The starting design is a nanobody (VHH) modelled against a TfoX N-terminal domain-containing protein.

Target sequence: MARDPGLEELMREELGGQPGLAEKSMFGGWAFMLNGNLLCCARQDGMLIRLGKGNDGWALALPGVIQMLSGERVMHGWVRGNAKVYGDDALRRRLLDAALAYVESLPSK

Starting design: QLQLVESGGGLVQAGGSMRLSCAASRNIDNLVTGWHRQAPGKQRELVAKINGERIIYADSVKGRFTISRDNTKNTVYLQMNSLKVEDTAVYYCAAFERKLAVWYWGQGTQVTVSS

Predicted complex (target, then binder):
Amino acid sequence: MARDPGLEELMREELGGQPGLAEKSMFGGWAFMLNGNLLCCARQDGMLIRLGKGNDGWALALPGVIQMLSGERVMHGWVRGNAKVYGDDALRRRLLDAALAYVESLPSK
Amino acid sequence: QLQLVESGGGLVQAGGSMRLSCAASRNIDNLVTGWHRQAPGKQRELVAKINGERIIYADSVKGRFTISRDNTKNTVYLQMNSLKVEDTAVYYCAAFERKLAVWYWGQGTQVTVSS
Repeated sequence: MARDPGLEELMREELGGQPGLAEKSMFGGWAFMLNGNLLCCARQDGMLIRLGKGNDGWALALPGVIQMLSGERVMHGWVRGNAKVYGDDALRRRLLDAALAYVESLPSK
Repeated sequence: QLQLVESGGGLVQAGGSMRLSCAASRNIDNLVTGWHRQAPGKQRELVAKINGERIIYADSVKGRFTISRDNTKNTVYLQMNSLKVEDTAVYYCAAFERKLAVWYWGQGTQVTVSS
């Protein structure tokens, strides 16, 4: 899976200045980590977002947002947004705000 | 629905102190709560927030401002010390509900710091 530099910059712009933020290559894409926890990932096939189990229902109701899969298994609390989703400033911000609120509350790794 | 009502703003001399209060209409235990501000001609910016046990401050206010929360009173506070003219802004109470991905905002309270 190739990187998506445009999506990476959109995510970096929204997350810039967040204490404890780090970036690394992961999962065939470019991952943003917060205090050692995976927050989100930019991939050619979309924006991967960690919302947390029980916090993803609103997102899955949006057009262009689907369940994240690991092989055939559903990764509950993880969603993937397509280009129409992450290209919309309001939707991208809403998804990243929600991910930040969840991951920020997790113990540091 | 959640209603947030700020109080405690007003005029204060530089170097002075002021405490803002934000009363919430329901329990805030599971919300990310905080304060943002908007100075004339500028974008609204985070001042401070509480997310669980995590407290975060904007660099411009670290060491001078203290956020706290009293969950029994559903109230969030911002203690502002060593105030500067550049702290002049409308201060907004804000809360974020993760399960719905919804922001709630108060109407704001004006803080004016005179030299």

Residues are numbered sequentially along each chain, not by an antibody scheme. All structures and outcomes here come from computed models assessed at the interface, not from measurements.

The nanobody sits mainly on a helical stretch of the target. In CDR2, Lys49 forms a salt bridge with target Glu104, Ile56 rests against that glutamate, and Asn51 hydrogen-bonds to it and to the backbone of target Ala101. In CDR3, Phe96 covers target Asp97, Ala98 and Ala101, while Arg98 lies against target Ala101 and Tyr102 and hydrogen-bonds to Ser105. The backbones of binder Leu100 and Ala101 hydrogen-bond to target Arg94, and that alanine also nestles against target Trp58 and Arg94. Binder Trp103 hydrogen-bonds to target Asp97.

Each mutant alters the binder and is compared with the reference, the best design so far.

## Mutant 1

What does I56K+L100W do to the starting design?

Prediction: The modelled interaction gets weaker. Ile56 rests on target Glu104 and the Leu100 backbone bonds to target Arg94, but the mutant cannot be placed reliably, so its contacts are unknown. Either replacement could be responsible.

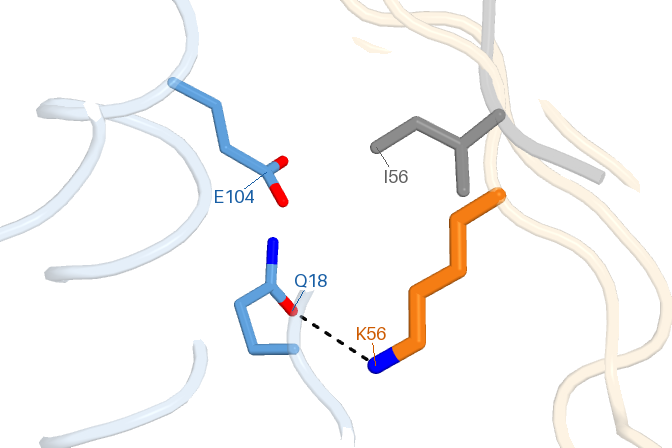
I56K near target Gln18 and Glu104, with the old side chain gray, the new one orange and target residues blue. Throughout, dashed lines are the polar contacts of just the one model drawn; the text goes by what most predictions agree on, which may be fewer bonds.

## Mutant 2

How does F96S fare?

Prediction: It is expected to hurt badly, and no dependable binding mode emerges. The Phe96 ring covers target Asp97, Ala98 and Ala101, and a small polar serine probably leaves the two nonpolar alanines exposed.

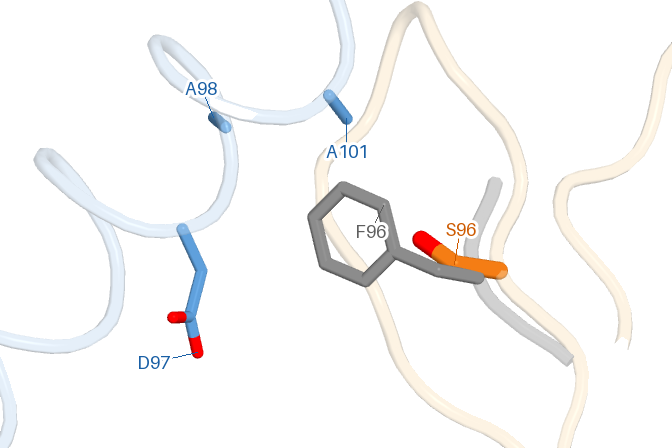
F96S laid onto the reference pose, with target Asp97, Ala98 and Ala101.

## Mutant 3

What about two isoleucines, V32I+F96I?

Prediction: Predicted affinity is lower. Val32 in CDR1 only grazes target Ala101, whereas Phe96 lies across the helix. Isoleucine may be a poor substitute for a flat ring, but the mutant's placement is uncertain and the two effects cannot be separated.

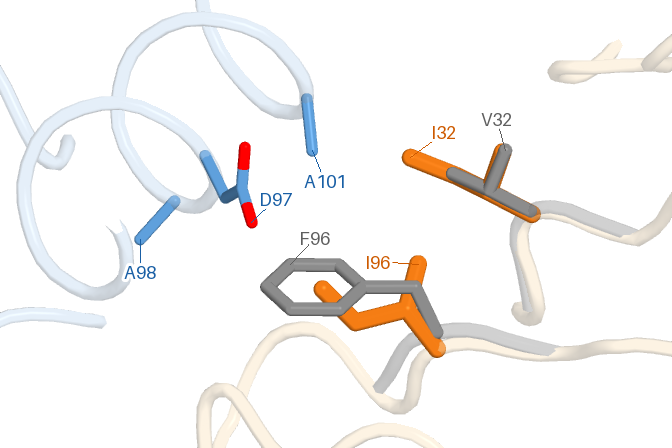
V32I+F96I laid onto the reference pose, with target Asp97, Ala98 and Ala101.

## Mutant 4

What happens when two lysines change, in K49R+K99D?

Prediction: The pair is predicted to be strongly beneficial and becomes the reference. Arg49 keeps the salt bridge to target Glu104 and adds a hydrogen bond to target Gln18, as its branched guanidinium group allows. Asp99, like the lysine, only brushes target Gly54, Asn55 and Trp58. The added bond may contribute, but neither replacement is tested alone here.

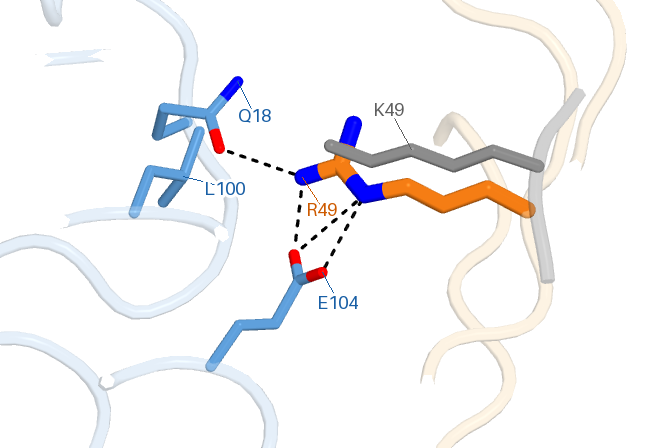
K49R with target Gln18, Leu100 and Glu104.

## Mutant 5

How does an aromatic exchange, W103Y, turn out?

Prediction: It is predicted to destabilize the complex. Trp103 hydrogen-bonds to target Asp97, whereas Tyr103 hardly reaches it. Tyrosine can also donate a hydrogen bond, but its hydroxyl presumably sits less conveniently than the indole NH.

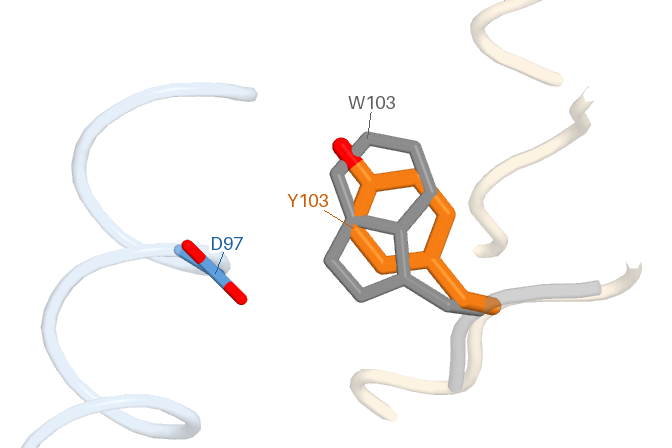
W103Y beside target Asp97.

## Mutant 6

And a positive charge at the same position, W103K?

Prediction: Predicted affinity is much lower. Lysine could in principle pair with target Asp97, the tryptophan's hydrogen-bond partner, yet the model finds no convincing arrangement. This suggests that the rigid indole matters more than a complementary charge.

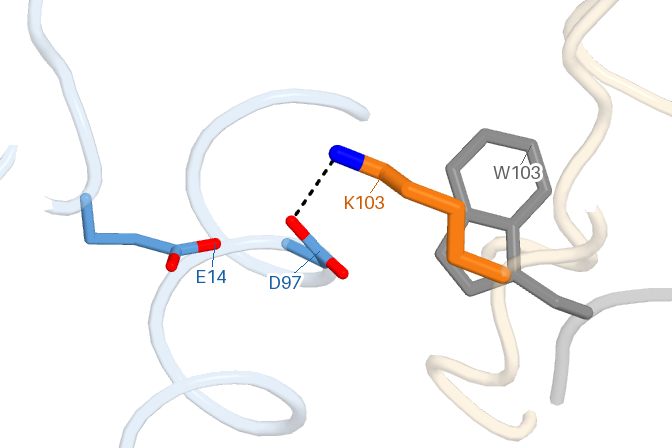
W103K with target Glu14 and Asp97.

## Mutant 7

What follows from replacing two arginines, in R54L+R98N?

Prediction: The combination is predicted to be deleterious. In CDR2, position 54 trades a hydrogen bond to target Ser108 for contact with target Glu104, which binder Ile56 no longer rests on. Arg98 lies against target Ala101 and Tyr102, while the shorter Asn98 only skims these and their neighbours. Any of these losses could matter.

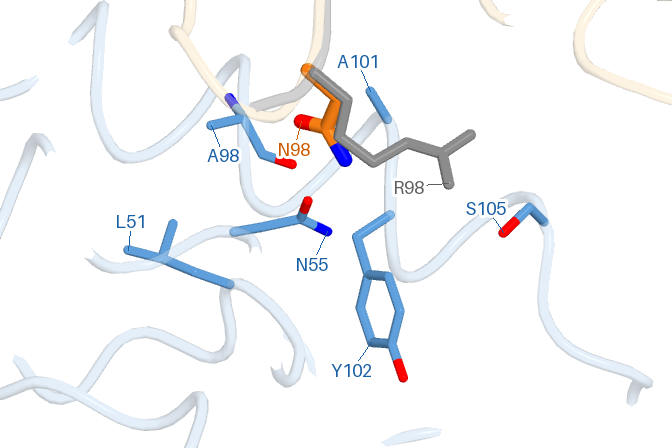
R98N with target Leu51, Asn55, Ala98, Ala101, Tyr102 and Ser105.

## Mutant 8

What is the effect of two hydrophobic swaps, I56F+L100I?

Prediction: The modelled interaction gets much weaker. Phe56 still meets target Glu104, and Ile100 keeps the backbone hydrogen bond to target Arg94, so the contacts do not explain the drop.

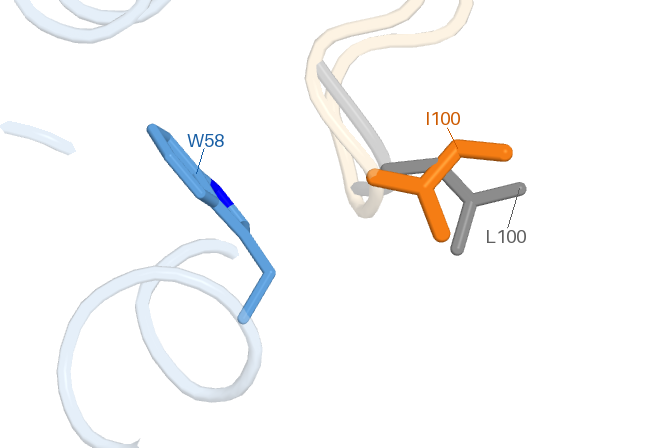
L100I beside target Trp58.

## Mutant 9

How does the complex respond to R49H+I56N?

Prediction: It is predicted to be greatly destabilized, with no trustworthy pose. In the reference, both positions engage target Glu104, and Arg49 also reaches target Gln18. Histidine, shorter and mostly uncharged, probably cannot keep the salt bridge, while asparagine removes a nonpolar surface nearby.

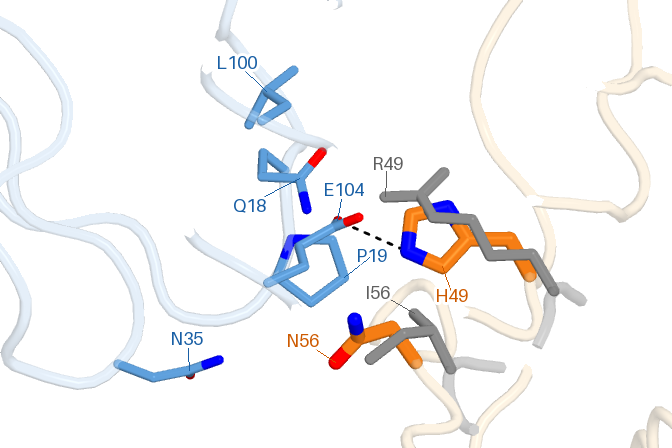
R49H+I56N with target Gln18, Pro19, Asn35, Leu100 and Glu104.

## Mutant 10

What does removing one carbon, with I56V, do?

Prediction: It is predicted to be neutral, and the reference keeps isoleucine. Val56 leans on target Pro19 instead of Glu104, so one modest contact seems to compensate for the other.

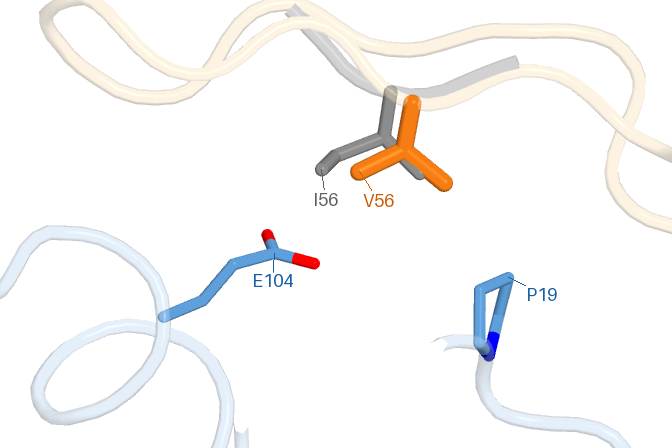
I56V with target Pro19 and Glu104.

## Mutant 11

What comes of R98Y?

Prediction: Predicted affinity falls sharply. Arg98 lies along target Ala101 and Tyr102, where a rigid ring may not fit as a flexible chain does. The mutant has no reliable pose to confirm this.

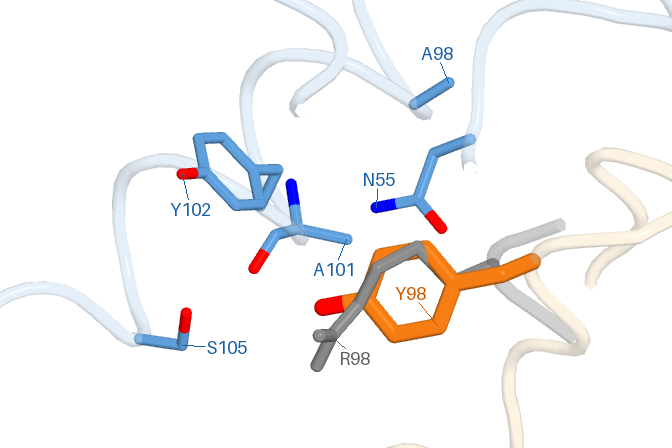
R98Y with target Asn55, Ala98, Ala101, Tyr102 and Ser105.

## Mutant 12

How does R49K+R98I compare?

Prediction: It is expected to help, and both replacements are carried forward. Lys49 gives up the bond to target Gln18 but lies against Glu104 and keeps that salt bridge. Ile98 retains contact with target Ala101 and Tyr102 and adds Asn55, which binder Asp99 now also presses against. A compact hydrophobic side chain plausibly suits the alanine and tyrosine surface.

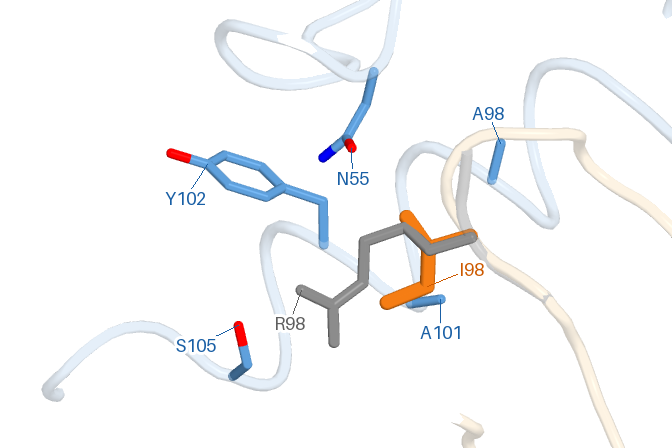
R98I with target Asn55, Ala98, Ala101, Tyr102 and Ser105.

## Mutant 13

What does I56H do to this reference?

Prediction: The modelled interaction weakens. His56 contacts target Pro19 in place of Glu104. Valine makes the same shift without penalty, so the cost may lie in histidine's polarity or ring shape.

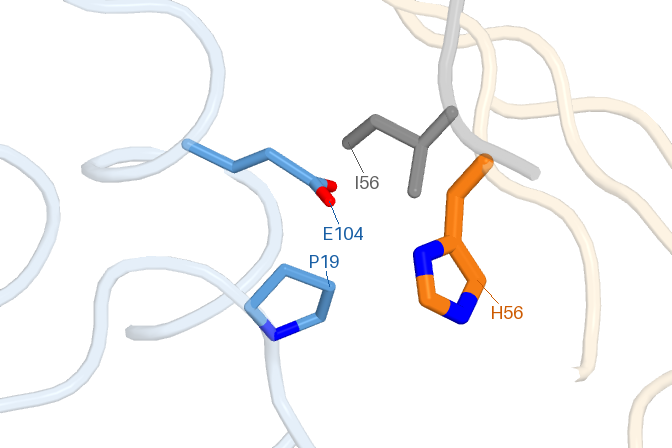
I56H with target Pro19 and Glu104.

## Mutant 14

What is the result of N51R+A101S?

Prediction: The pair is predicted to be highly deleterious, and its binding mode is unresolved. Asn51 bridges target Glu104 and the backbone of target Ala101, a spacing that arginine may be too long for. Binder Ala101 tucks against target Trp58 and Arg94, where a hydroxyl may be unwelcome. Their shares of the loss are unknown.

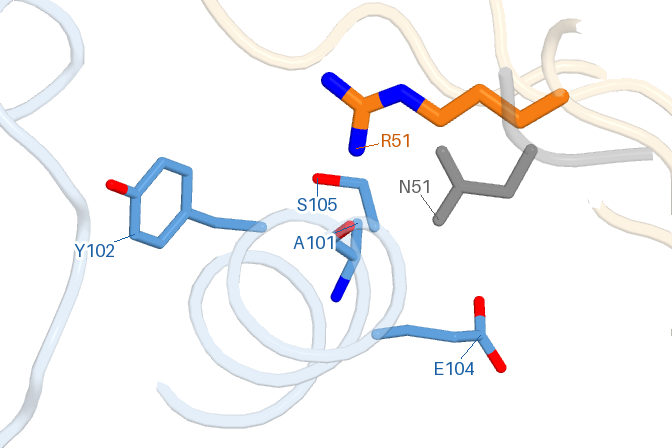
N51R laid onto the reference pose, with target Ala101, Tyr102, Glu104 and Ser105.

## Mutant 15

What about a charge reversal, D99K?

Prediction: Predicted affinity is higher, and this mutant becomes the reference. Asp99 sits against target Asn55, while Lys99 only brushes target Gly54, Asn55 and Trp58. These contacts do not account for the gain, though longer-range electrostatics might.

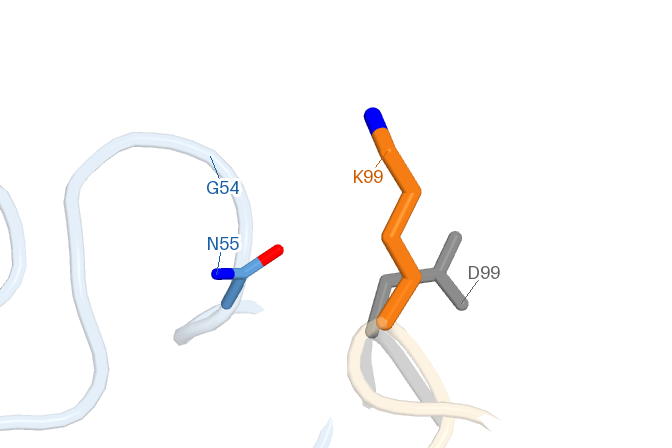
D99K with target Gly54 and Asn55.

## Mutant 16

How does V32Y+W103K perform?

Prediction: It is expected to hurt severely. Tyr32 settles on target Ala101 and Ser105, where valine only grazes the alanine, and binder Asn51 and Arg54 also gain contact with that serine. However, Lys103 loses target Asp97 and finds no steady partner. Binder Arg54, Phe96 and Ile98 also lose their packing against target Glu104, Asp97 and Ala101, respectively. The outcome resembles that of W103K alone.

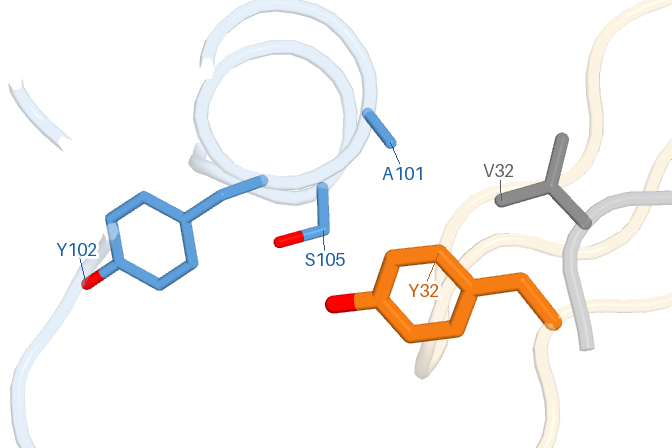
V32Y with target Ala101, Tyr102 and Ser105.

## Mutant 17

What happens with K49N+W103K?

Prediction: The modelled interaction is far weaker, and the nanobody sits differently. The salt bridge to target Glu104 and hydrogen bond to target Asp97 disappear. Asn49 instead meets target Pro5, while Lys103 forms a salt bridge with target Asp4 and a hydrogen bond with target Tyr86. These new contacts apparently cannot make up for the original ones.

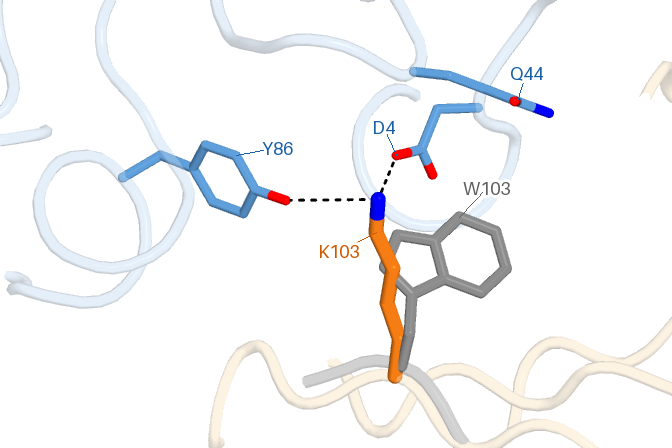
W103K with target Asp4, Gln44 and Tyr86, the reference binder laid onto the new pose.

## Mutant 18

What does a shorter polar side chain, N51S, do?

Prediction: It is predicted to destabilize the complex. Ser51 touches and still hydrogen-bonds to target Glu104, but loses the bond to the backbone of target Ala101. Binder Arg54 and Ile56 also stop packing against the glutamate. Serine seems too short to serve both partners.

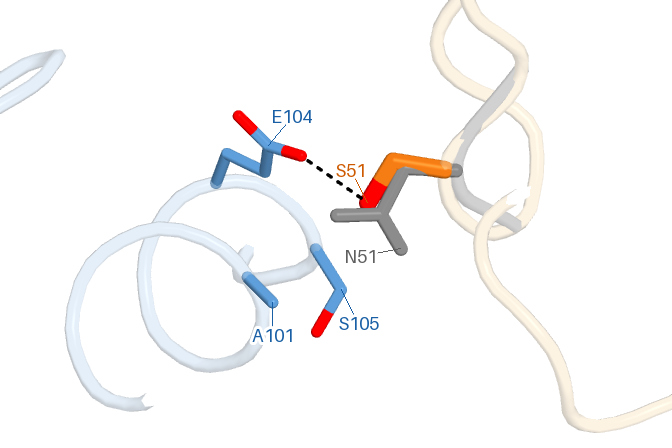
N51S with target Ala101, Glu104 and Ser105.

## The best design and what the target favors

Mutant 15 ranks best overall: QLQLVESGGGLVQAGGSMRLSCAASRNIDNLVTGWHRQAPGKQRELVAKINGERIIYADSVKGRFTISRDNTKNTVYLQMNSLKVEDTAVYYCAAFEIKLAVWYWGQGTQVTVSS

Its interface is modelled with confidence, and its predicted affinity is much higher than the starting design's. Positions 49 and 99 have both returned to lysine, so R98I is the only net difference and accounts for that gain.

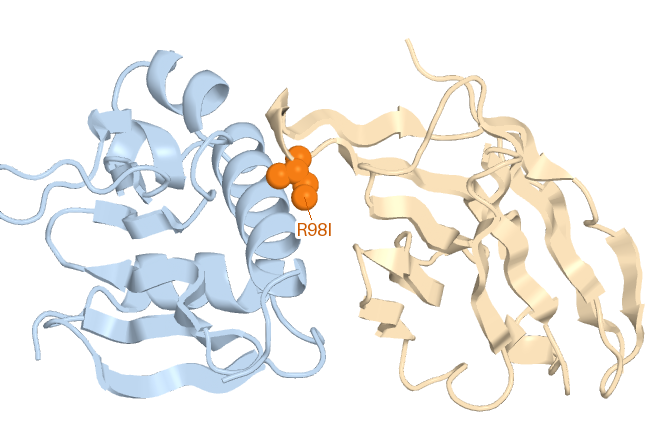
The whole final complex, with the target pale blue, the binder pale orange and the R98I side chain as orange spheres.

The predictions favor a binder that covers the nonpolar patch at target Ala98, Ala101 and Tyr102 and bonds to the acidic residues on either side. In CDR3, that means an aromatic Phe96, a compact hydrophobic Ile98, and Trp103 as hydrogen-bond donor to target Asp97, with the backbone of binder positions 100 and 101 holding target Arg94. In CDR2, target Glu104 is best served by lysine or arginine at 49, the doubly bonded Asn51, and isoleucine or valine at 56. Binder Arg54 adds hydrogen bonds to target Ser108 and the backbone of target Glu104 and Leu106.

The predictions disfavor serine at binder position 51 or 96, histidine at 56, tyrosine at 98, and tyrosine or lysine at 103. Alongside Lys49 and Ile98, they also prefer lysine to aspartate at 99. Losing the positive charge at 49 looks costly too, although that is seen only in double mutants.